# Nanobody mutations against a bacterial UPF0235 protein

The target was a bacterial UPF0235 protein: MAIPTWLRECADGVEVFIYVQPGAKKTELAGDHDGALKLRINAPPVDGKANAAVIAFLADRCGVSKGKVLLLSGDTARRKRLQVIGITAASVVKQLAR

The starting nanobody, numbered sequentially along its chain, was: EVQLVESGGGLVQPGGSLRLSCAASGFSFEYFYMSWVRQAPGKGLEWIGRILADGSTSYNPSLKSLVTISRDNSKNTLYLQMNSLRAEDTATYYCAKLADSGDPYSLSRGDYYWGQGTTVTVSS

The two are predicted to dock like this:
Amino acid sequence: MAIPTWLRECADGVEVFIYVQPGAKKTELAGDHDGALKLRINAPPVDGKANAAVIAFLADRCGVSKGKVLLLSGDTARRKRLQVIGITAASVVKQLAR
Amino acid sequence: EVQLVESGGGLVQPGGSLRLSCAASGFSFEYFYMSWVRQAPGKGLEWIGRILADGSTSYNPSLKSLVTISRDNSKNTLYLQMNSLRAEDTATYYCAKLADSGDPYSLSRGDYYWGQGTTVTVSS
Repeated sequence: MAIPTWLRECADGVEVFIYVQPGAKKTELAGDHDGALKLRINAPPVDGKANAAVIAFLADRCGVSKGKVLLLSGDTARRKRLQVIGITAASVVKQLAR
Repeated sequence: EVQLVESGGGLVQPGGSLRLSCAASGFSFEYFYMSWVRQAPGKGLEWIGRILADGSTSYNPSLKSLVTISRDNSKNTLYLQMNSLRAEDTATYYCAKLADSGDPYSLSRGDYYWGQGTTVTVSS
């Protein structure tokens, strides 16, 4: 299985790099963006709302609880580093790559 | 800027209890997991445990019976409750937040933002 540039394996899950575009009409994936997976989100570009939207999207798409999606960096940045606990890289590729 | 300030340390008798606090600022505390780490005199860093954004916890198995980590996201505060303290629990206790490029599976000073620490002395 080929590991996308936006994904890293770790001991109890994966790390996912997300580039966030707030203010979209629909939350949807929008392909690779400079070593991150671009995610358009239906949320305003304000503090915390982008974080909550990204966490919710990943949790729902990966089939894990929101508590298993950890924001590691990018609190106020569009480029965010997250960890998803309890999932394999293969499963994440299937769920996020289509 | 990320700031972490520990408090609540002091002298306690063996068998006693102590609750440490960590005031956090400079980041959106509610979205990040937080860790407690300690360093006994002359020893390396020892991981105590972590608490996720939703309140779920994981602990160092050797300390699990002695400690409880909690958080109050409305107050940006992390807590460590310690019970049945022993002389070997004498250490400086730090709260820690993963740095932007930090490795969550490493316990290196460069992987985390740290507070100044609060010292706990367990002595009869």

Nothing here was measured; every structure and outcome is a computed prediction.

## 1. Y31T+R50I+D103Q

Y31T+R50I+D103Q came out far behind the starting design, the initial reference, in the prediction. The mutant could not be placed reliably on the target. Binder Y31, in CDR1, had lain against target G48, N51, A52, I55 and L71 and hydrogen-bonded to the G48 backbone, whereas binder R50 and D103 had only grazed the surface. Losing the ring was a plausible cause, though not isolated here.

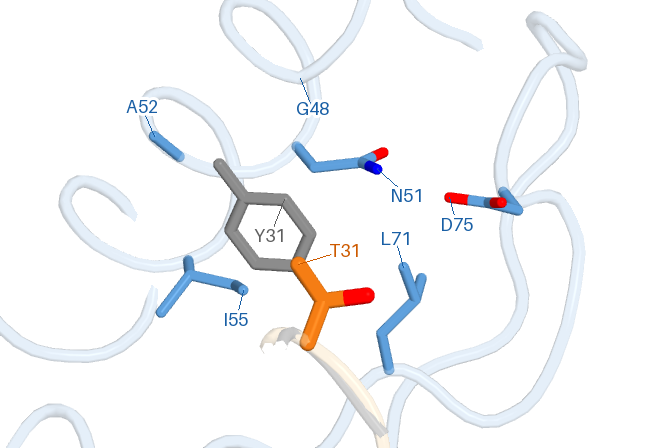
Y31T laid onto the earlier design's pose, with the old side chain gray, the new one orange, and target G48, N51, A52, I55, L71 and D75 blue. In every panel, a dashed line is a polar contact in that particular model; the discussion ignores those that don't recur across predictions.

## 2. D103Y

D103Y, in CDR3, was predicted to diminish binding. The aspartate had skimmed target R81; tyrosine added only faint contact with target C10 and A11, while binder Y31 stopped packing against target G48. The ring apparently gained too little to justify its bulk or the lost charge.

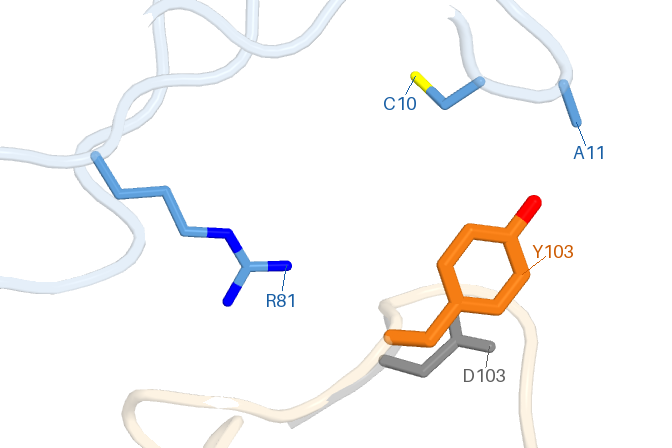
D103Y beside target C10, A11 and R81.

## 3. D100H

The prediction put D100H far behind the reference. Binder D100, in CDR3, had rested on target S73 and hydrogen-bonded through its backbone to target R81. With histidine, no dependable complex emerged, suggesting that a larger, mostly neutral ring disturbed this part of the loop.

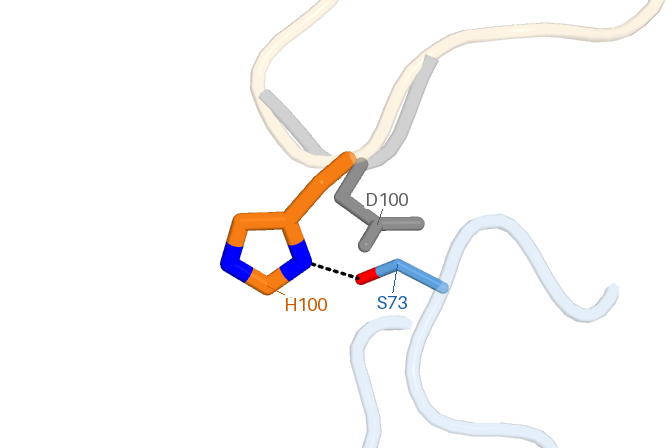
D100H next to target S73.

## 4. D100L

D100L was predicted to diminish binding sharply. The binder's placement again became uncertain. Leucine branches like aspartate but has no charge or side-chain hydrogen bonding, so the polar surroundings of target S73 and R81 seemed to require more than a similar shape.

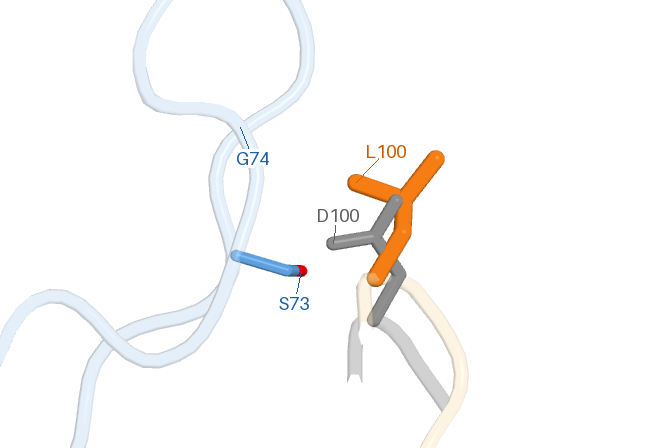
D100L with target S73 and G74.

## 5. D54G

D54G, in CDR2, came out behind in the prediction. Removing the side chain left only a glancing contact with target G67. Binder Y31 lost its packing on target G48 but gained a backbone-to-backbone hydrogen bond with target L71, and binder R50 formed a salt bridge with target D12. These gains evidently did not offset the costs.

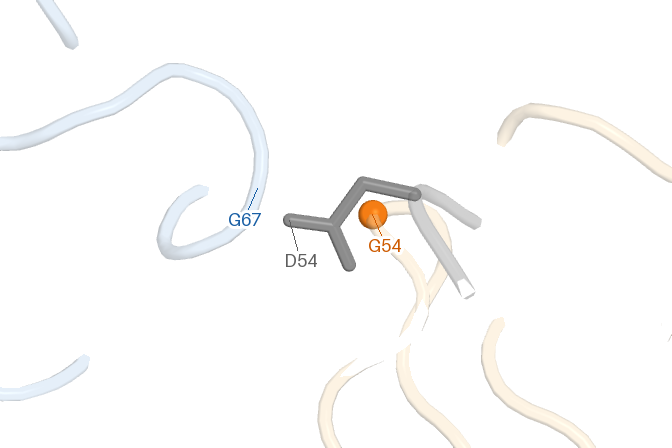
D54G near target G67.

## 6. Y33F

Y33F was predicted to boost binding and became the reference. Both rings at this CDR1 position packed against target L72, so the contacts did not explain the gain. Phenylalanine lacks tyrosine's hydroxyl, which may have been costly to strip of water beside a hydrophobic strand.

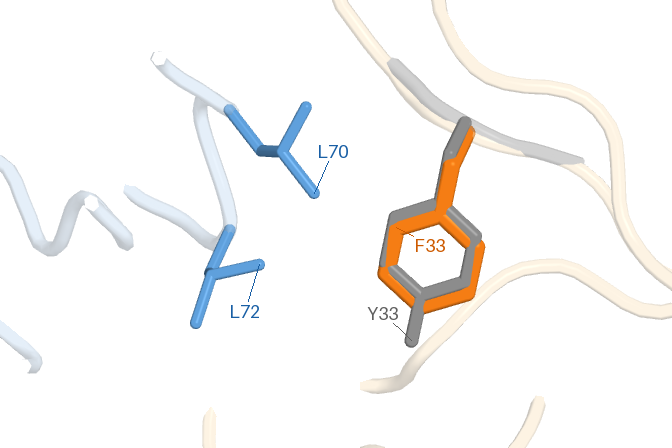
Y33F alongside target L70 and L72.

## 7. S101Q

Adding S101Q left the mutant behind the Y33F reference in the prediction. Serine and glutamine alike only brushed target R81, and binder F33 gained contact with target L70. The longer CDR3 side chain found no new partner, but the contacts gave no clear reason for the decline.

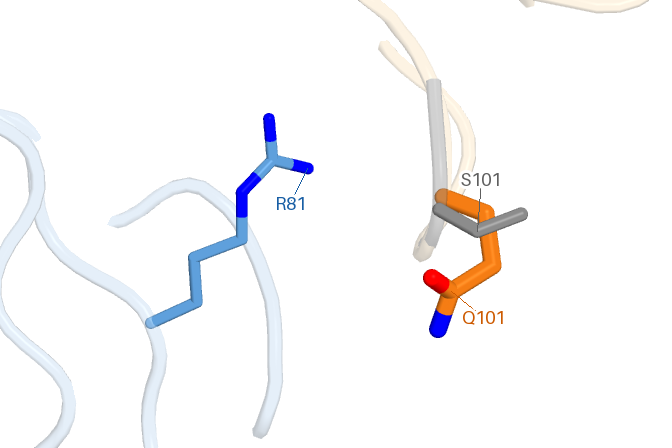
S101Q beside target R81.

## 8. S56E

Predicted binding diminished with S56E. The CDR2 serine had made no lasting contact, whereas glutamate formed a salt bridge with target K68. Binder F33 and L52 also gained packing on target L70 and I85, respectively. These additions left the loss unexplained, although exposed salt bridges often contribute little because water already solvates both charges well.

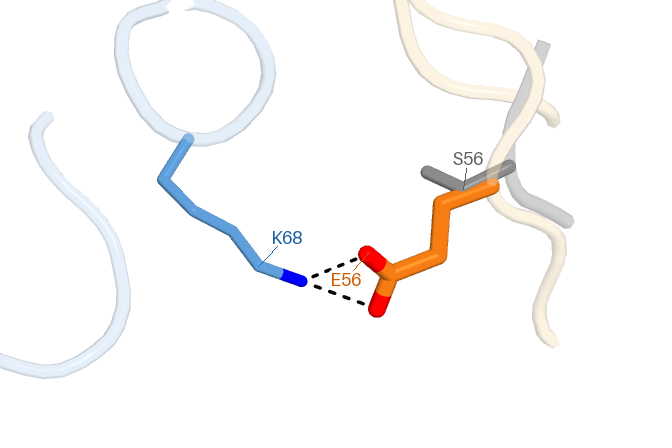
S56E with target K68.

## 9. D103W

D103W fell far behind the reference in the prediction. Tryptophan packed against target C10, replacing aspartate's marginal contact with target R81. Together with D103Y, this suggested that the position tolerated aromatic bulk poorly, with the larger ring costing more. Losing the negative charge may also have mattered.

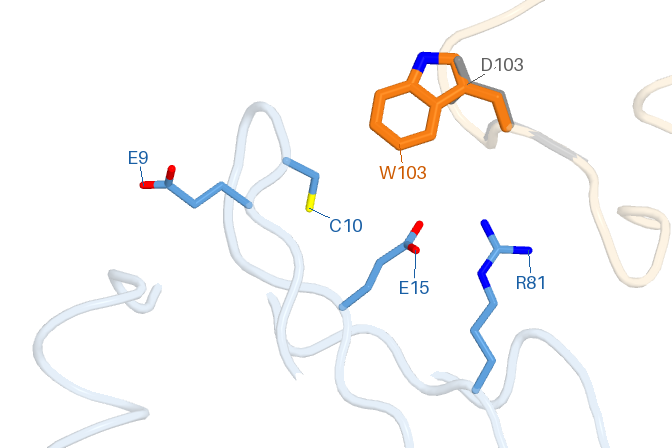
D103W among target E9, C10, E15 and R81.

## 10. A53P+D54G+D100E

A53P+D54G+D100E came out ahead in the prediction, and all three mutations joined Y33F in the reference. Binder P53 reached target L70, where alanine had made no stable contact; binder F33 also gained that leucine as L52 withdrew. Binder G54 kept only faint contact with target G67. Binder E100 retained aspartate's contacts and added hydrogen bonds from its backbone to target S73 and from its side chain to the target G74 backbone.

Proline may have steadied CDR2, and glutamate offered the same charge with more reach. Neither was tested alone, and D54G by itself had been unfavorable, so the credit belonged to the combination.

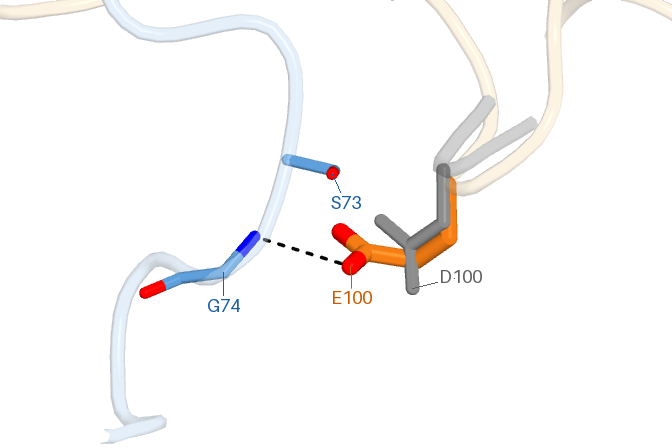
D100E next to target S73 and G74.

## 11. M34L+L98P+D103N

Against this reference, M34L+L98P+D103N was predicted to diminish binding. None of the new residues held a steady contact, and the packing of binder L98 on target L72 disappeared. Binder P104 picked up that leucine and Y105 exchanged target A11 for E15, while binder Y31 lost contacts with target G48 and A52. Proline may have reshaped CDR3, but the three effects could not be separated.

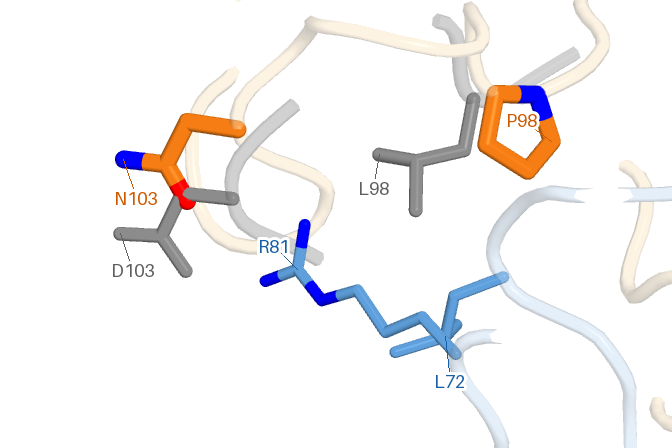
L98P and D103N with target L72 and R81.

## 12. P53A+P104A+Y105G

P53A+P104A+Y105G landed far behind in the prediction. No trustworthy binding arrangement was found. Binder Y105 had covered the target's C10–D12 loop and hydrogen-bonded to target D12 and Q83, work that glycine has no side chain to do. That loss was the likeliest cause, although removing two prolines could also have loosened the binder's loops.

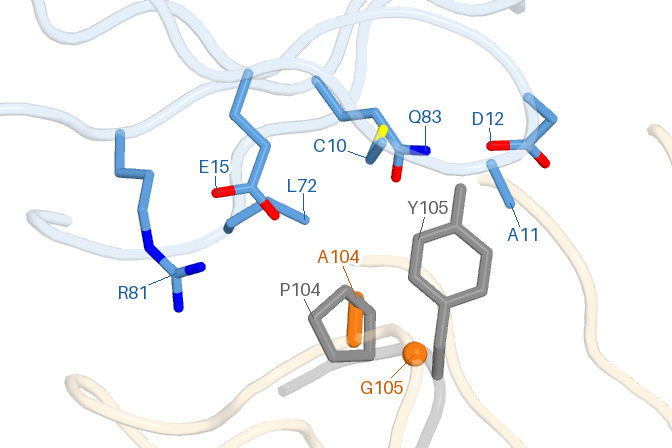
Y105G and P104A near target C10, A11, D12, L72 and Q83.

## 13. Y31V

Y31V was predicted to diminish binding greatly. Valine kept packing on target L71 but lost the helix residues N51, A52 and I55, along with the hydrogen bonds to target G48 and L71. Binder F33 and P53 left target L70, and binder R50 lost its salt bridge to target D12. New packing elsewhere did not compensate. Valine was probably too short to span the target's strand and helix.

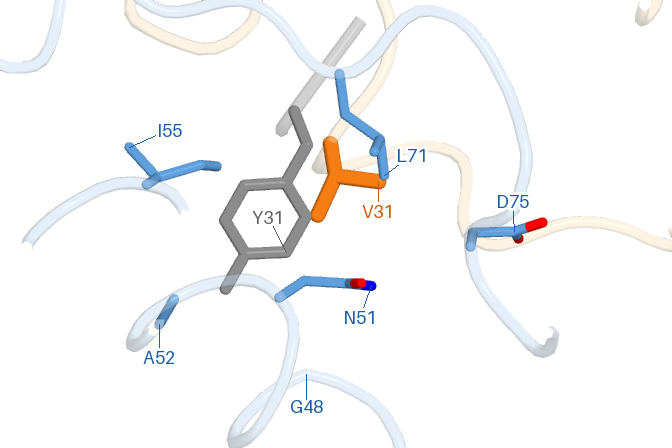
Y31V amid target G48, N51, A52, I55 and L71.

## 14. P53M+L98D+E100D

The prediction placed P53M+L98D+E100D far behind the reference. The mutant had no reliable position on the target. Binder P53 and L98 had packed on target L70 and L72, and binder E100 had reached target G74. Since aspartate at 100 had been tolerated earlier, a charge beside target L72 or the loss of proline seemed likelier causes, though neither was isolated.

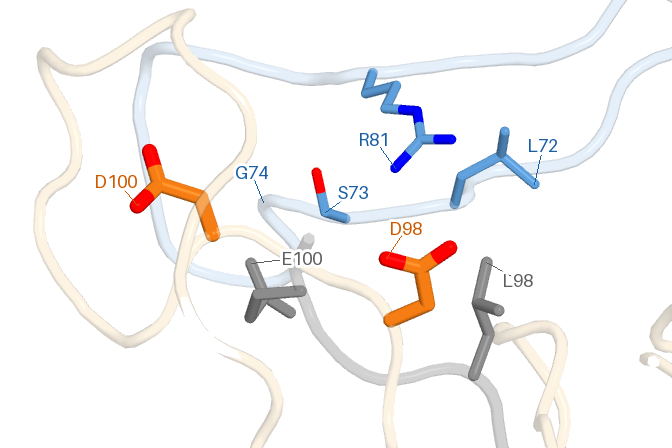
E100D and L98D with target L72, S73, G74 and R81.

## 15. G102S

G102S was predicted to boost binding and was carried into the reference. Serine preserved glycine's backbone hydrogen bond to target R81, while binder P104 replaced L98 against target L72. With no new contact of its own, the less flexible serine may have helped by favoring a suitable CDR3 shape.

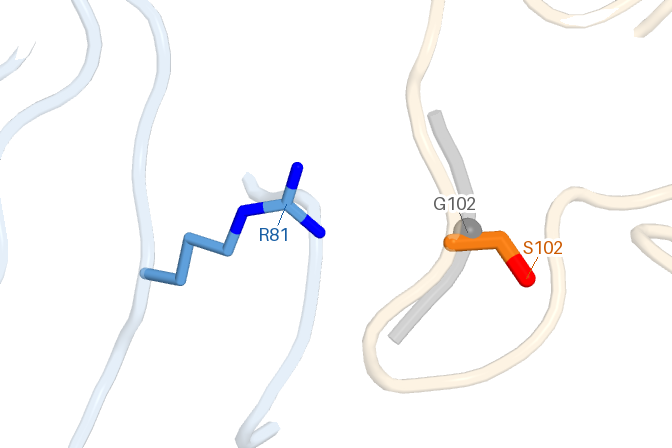
G102S beside target R81.

## 16. P104Q

P104Q came out far behind the updated reference in the prediction. Glutamine still packed on target L72 and added hydrogen bonds to target E15 and Q83. However, binder Y105 lost its packing on target D12 and its hydrogen bonds to the D12 backbone and Q83. Proline's rigid ring had probably helped position the neighboring tyrosine, a role worth more than the new bonds.

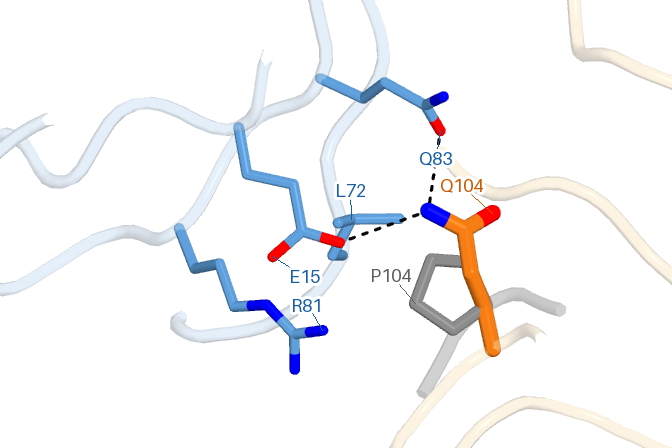
P104Q among target E15, L72, R81 and Q83.

## 17. F33Y+S102G+G110S

F33Y+S102G+G110S diminished predicted binding. Binder residue 33 lost target L70, and binder L98 took target L72 back from P104. Binder position 110 made no steady contact as either residue. The result was consistent with undoing two favorable mutations, although an effect of G110S could not be excluded.

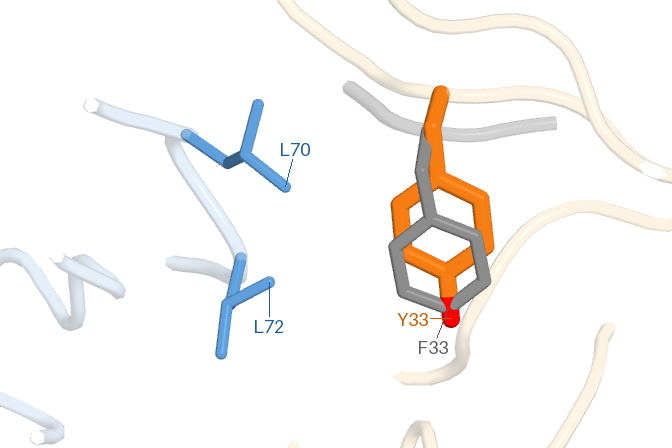
F33Y alongside target L70 and L72.

## 18. L52F

With L52F, the mutant fell behind in the prediction. The CDR2 leucine had only skirted target G67, L70 and I85, whereas phenylalanine packed against the latter two. The contacts did not account for the decline; the rigid ring may have been awkward to accommodate.

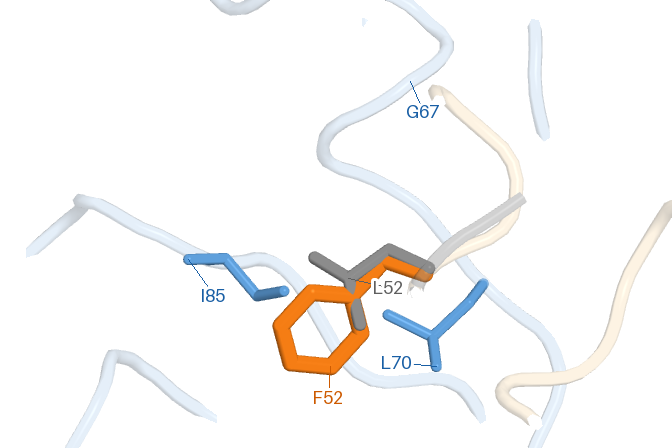
L52F near target G67, L70 and I85.

## 19. F32I

F32I was predicted to diminish binding severely. Binder F32 had lain across target L71, L72 and D75, and with isoleucine no convincing complex was obtained. Hydrophobicity alone seemed insufficient, since a shorter, branched side chain cannot reproduce a flat aromatic face.

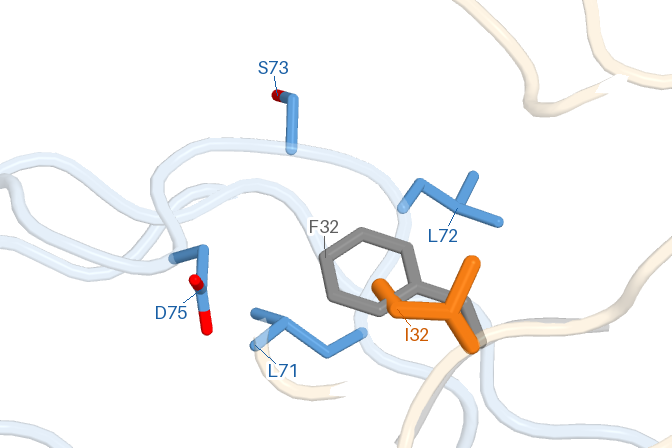
F32I with target L71, L72, S73 and D75.

## The resulting design and the target's preferences

The best design was mutant 15, which carried Y33F+A53P+D54G+D100E+G102S and came out far ahead of the start, with a confidently predicted interface.

Its sequence was: EVQLVESGGGLVQPGGSLRLSCAASGFSFEYFFMSWVRQAPGKGLEWIGRILPGGSTSYNPSLKSLVTISRDNSKNTLYLQMNSLRAEDTATYYCAKLAESSDPYSLSRGDYYWGQGTTVTVSS

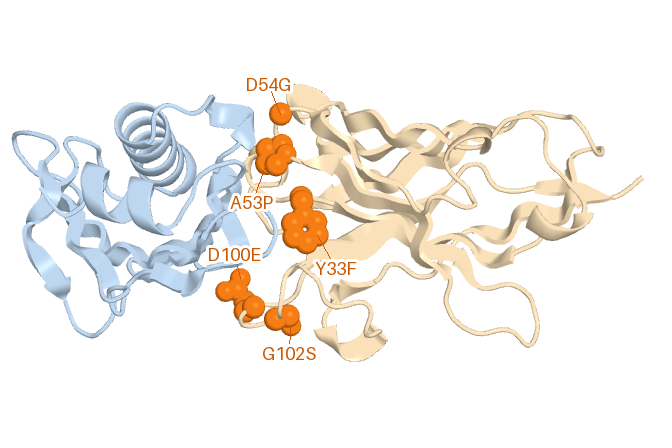
The whole final complex, with the target pale blue, the binder pale orange and side chains that differ from the start as orange spheres.

The predictions favored an aromatic CDR1 against the target's L70–L72 strand: tyrosine at binder position 31 to reach the adjacent helix, and phenylalanines at 32 and 33. Binder P53 and P104 packed on the same strand, while binder S28 hydrogen-bonded to target D75 and binder R50 paired with target D12.

In CDR3, they favored an acidic residue at 100 beside target S73, serine at 102 with its backbone bonded to target R81, and proline followed by tyrosine at 104 and 105, with the tyrosine engaging the target's C10–D12 loop and Q83.

They argued against replacing binder rings 31 and 32 with small branched residues, placing histidine or leucine at 100, and adding aromatic bulk at 103. S56E, L52F and P104Q each made new contacts yet diminished predicted binding, so an added contact was not by itself a reason to keep a mutation.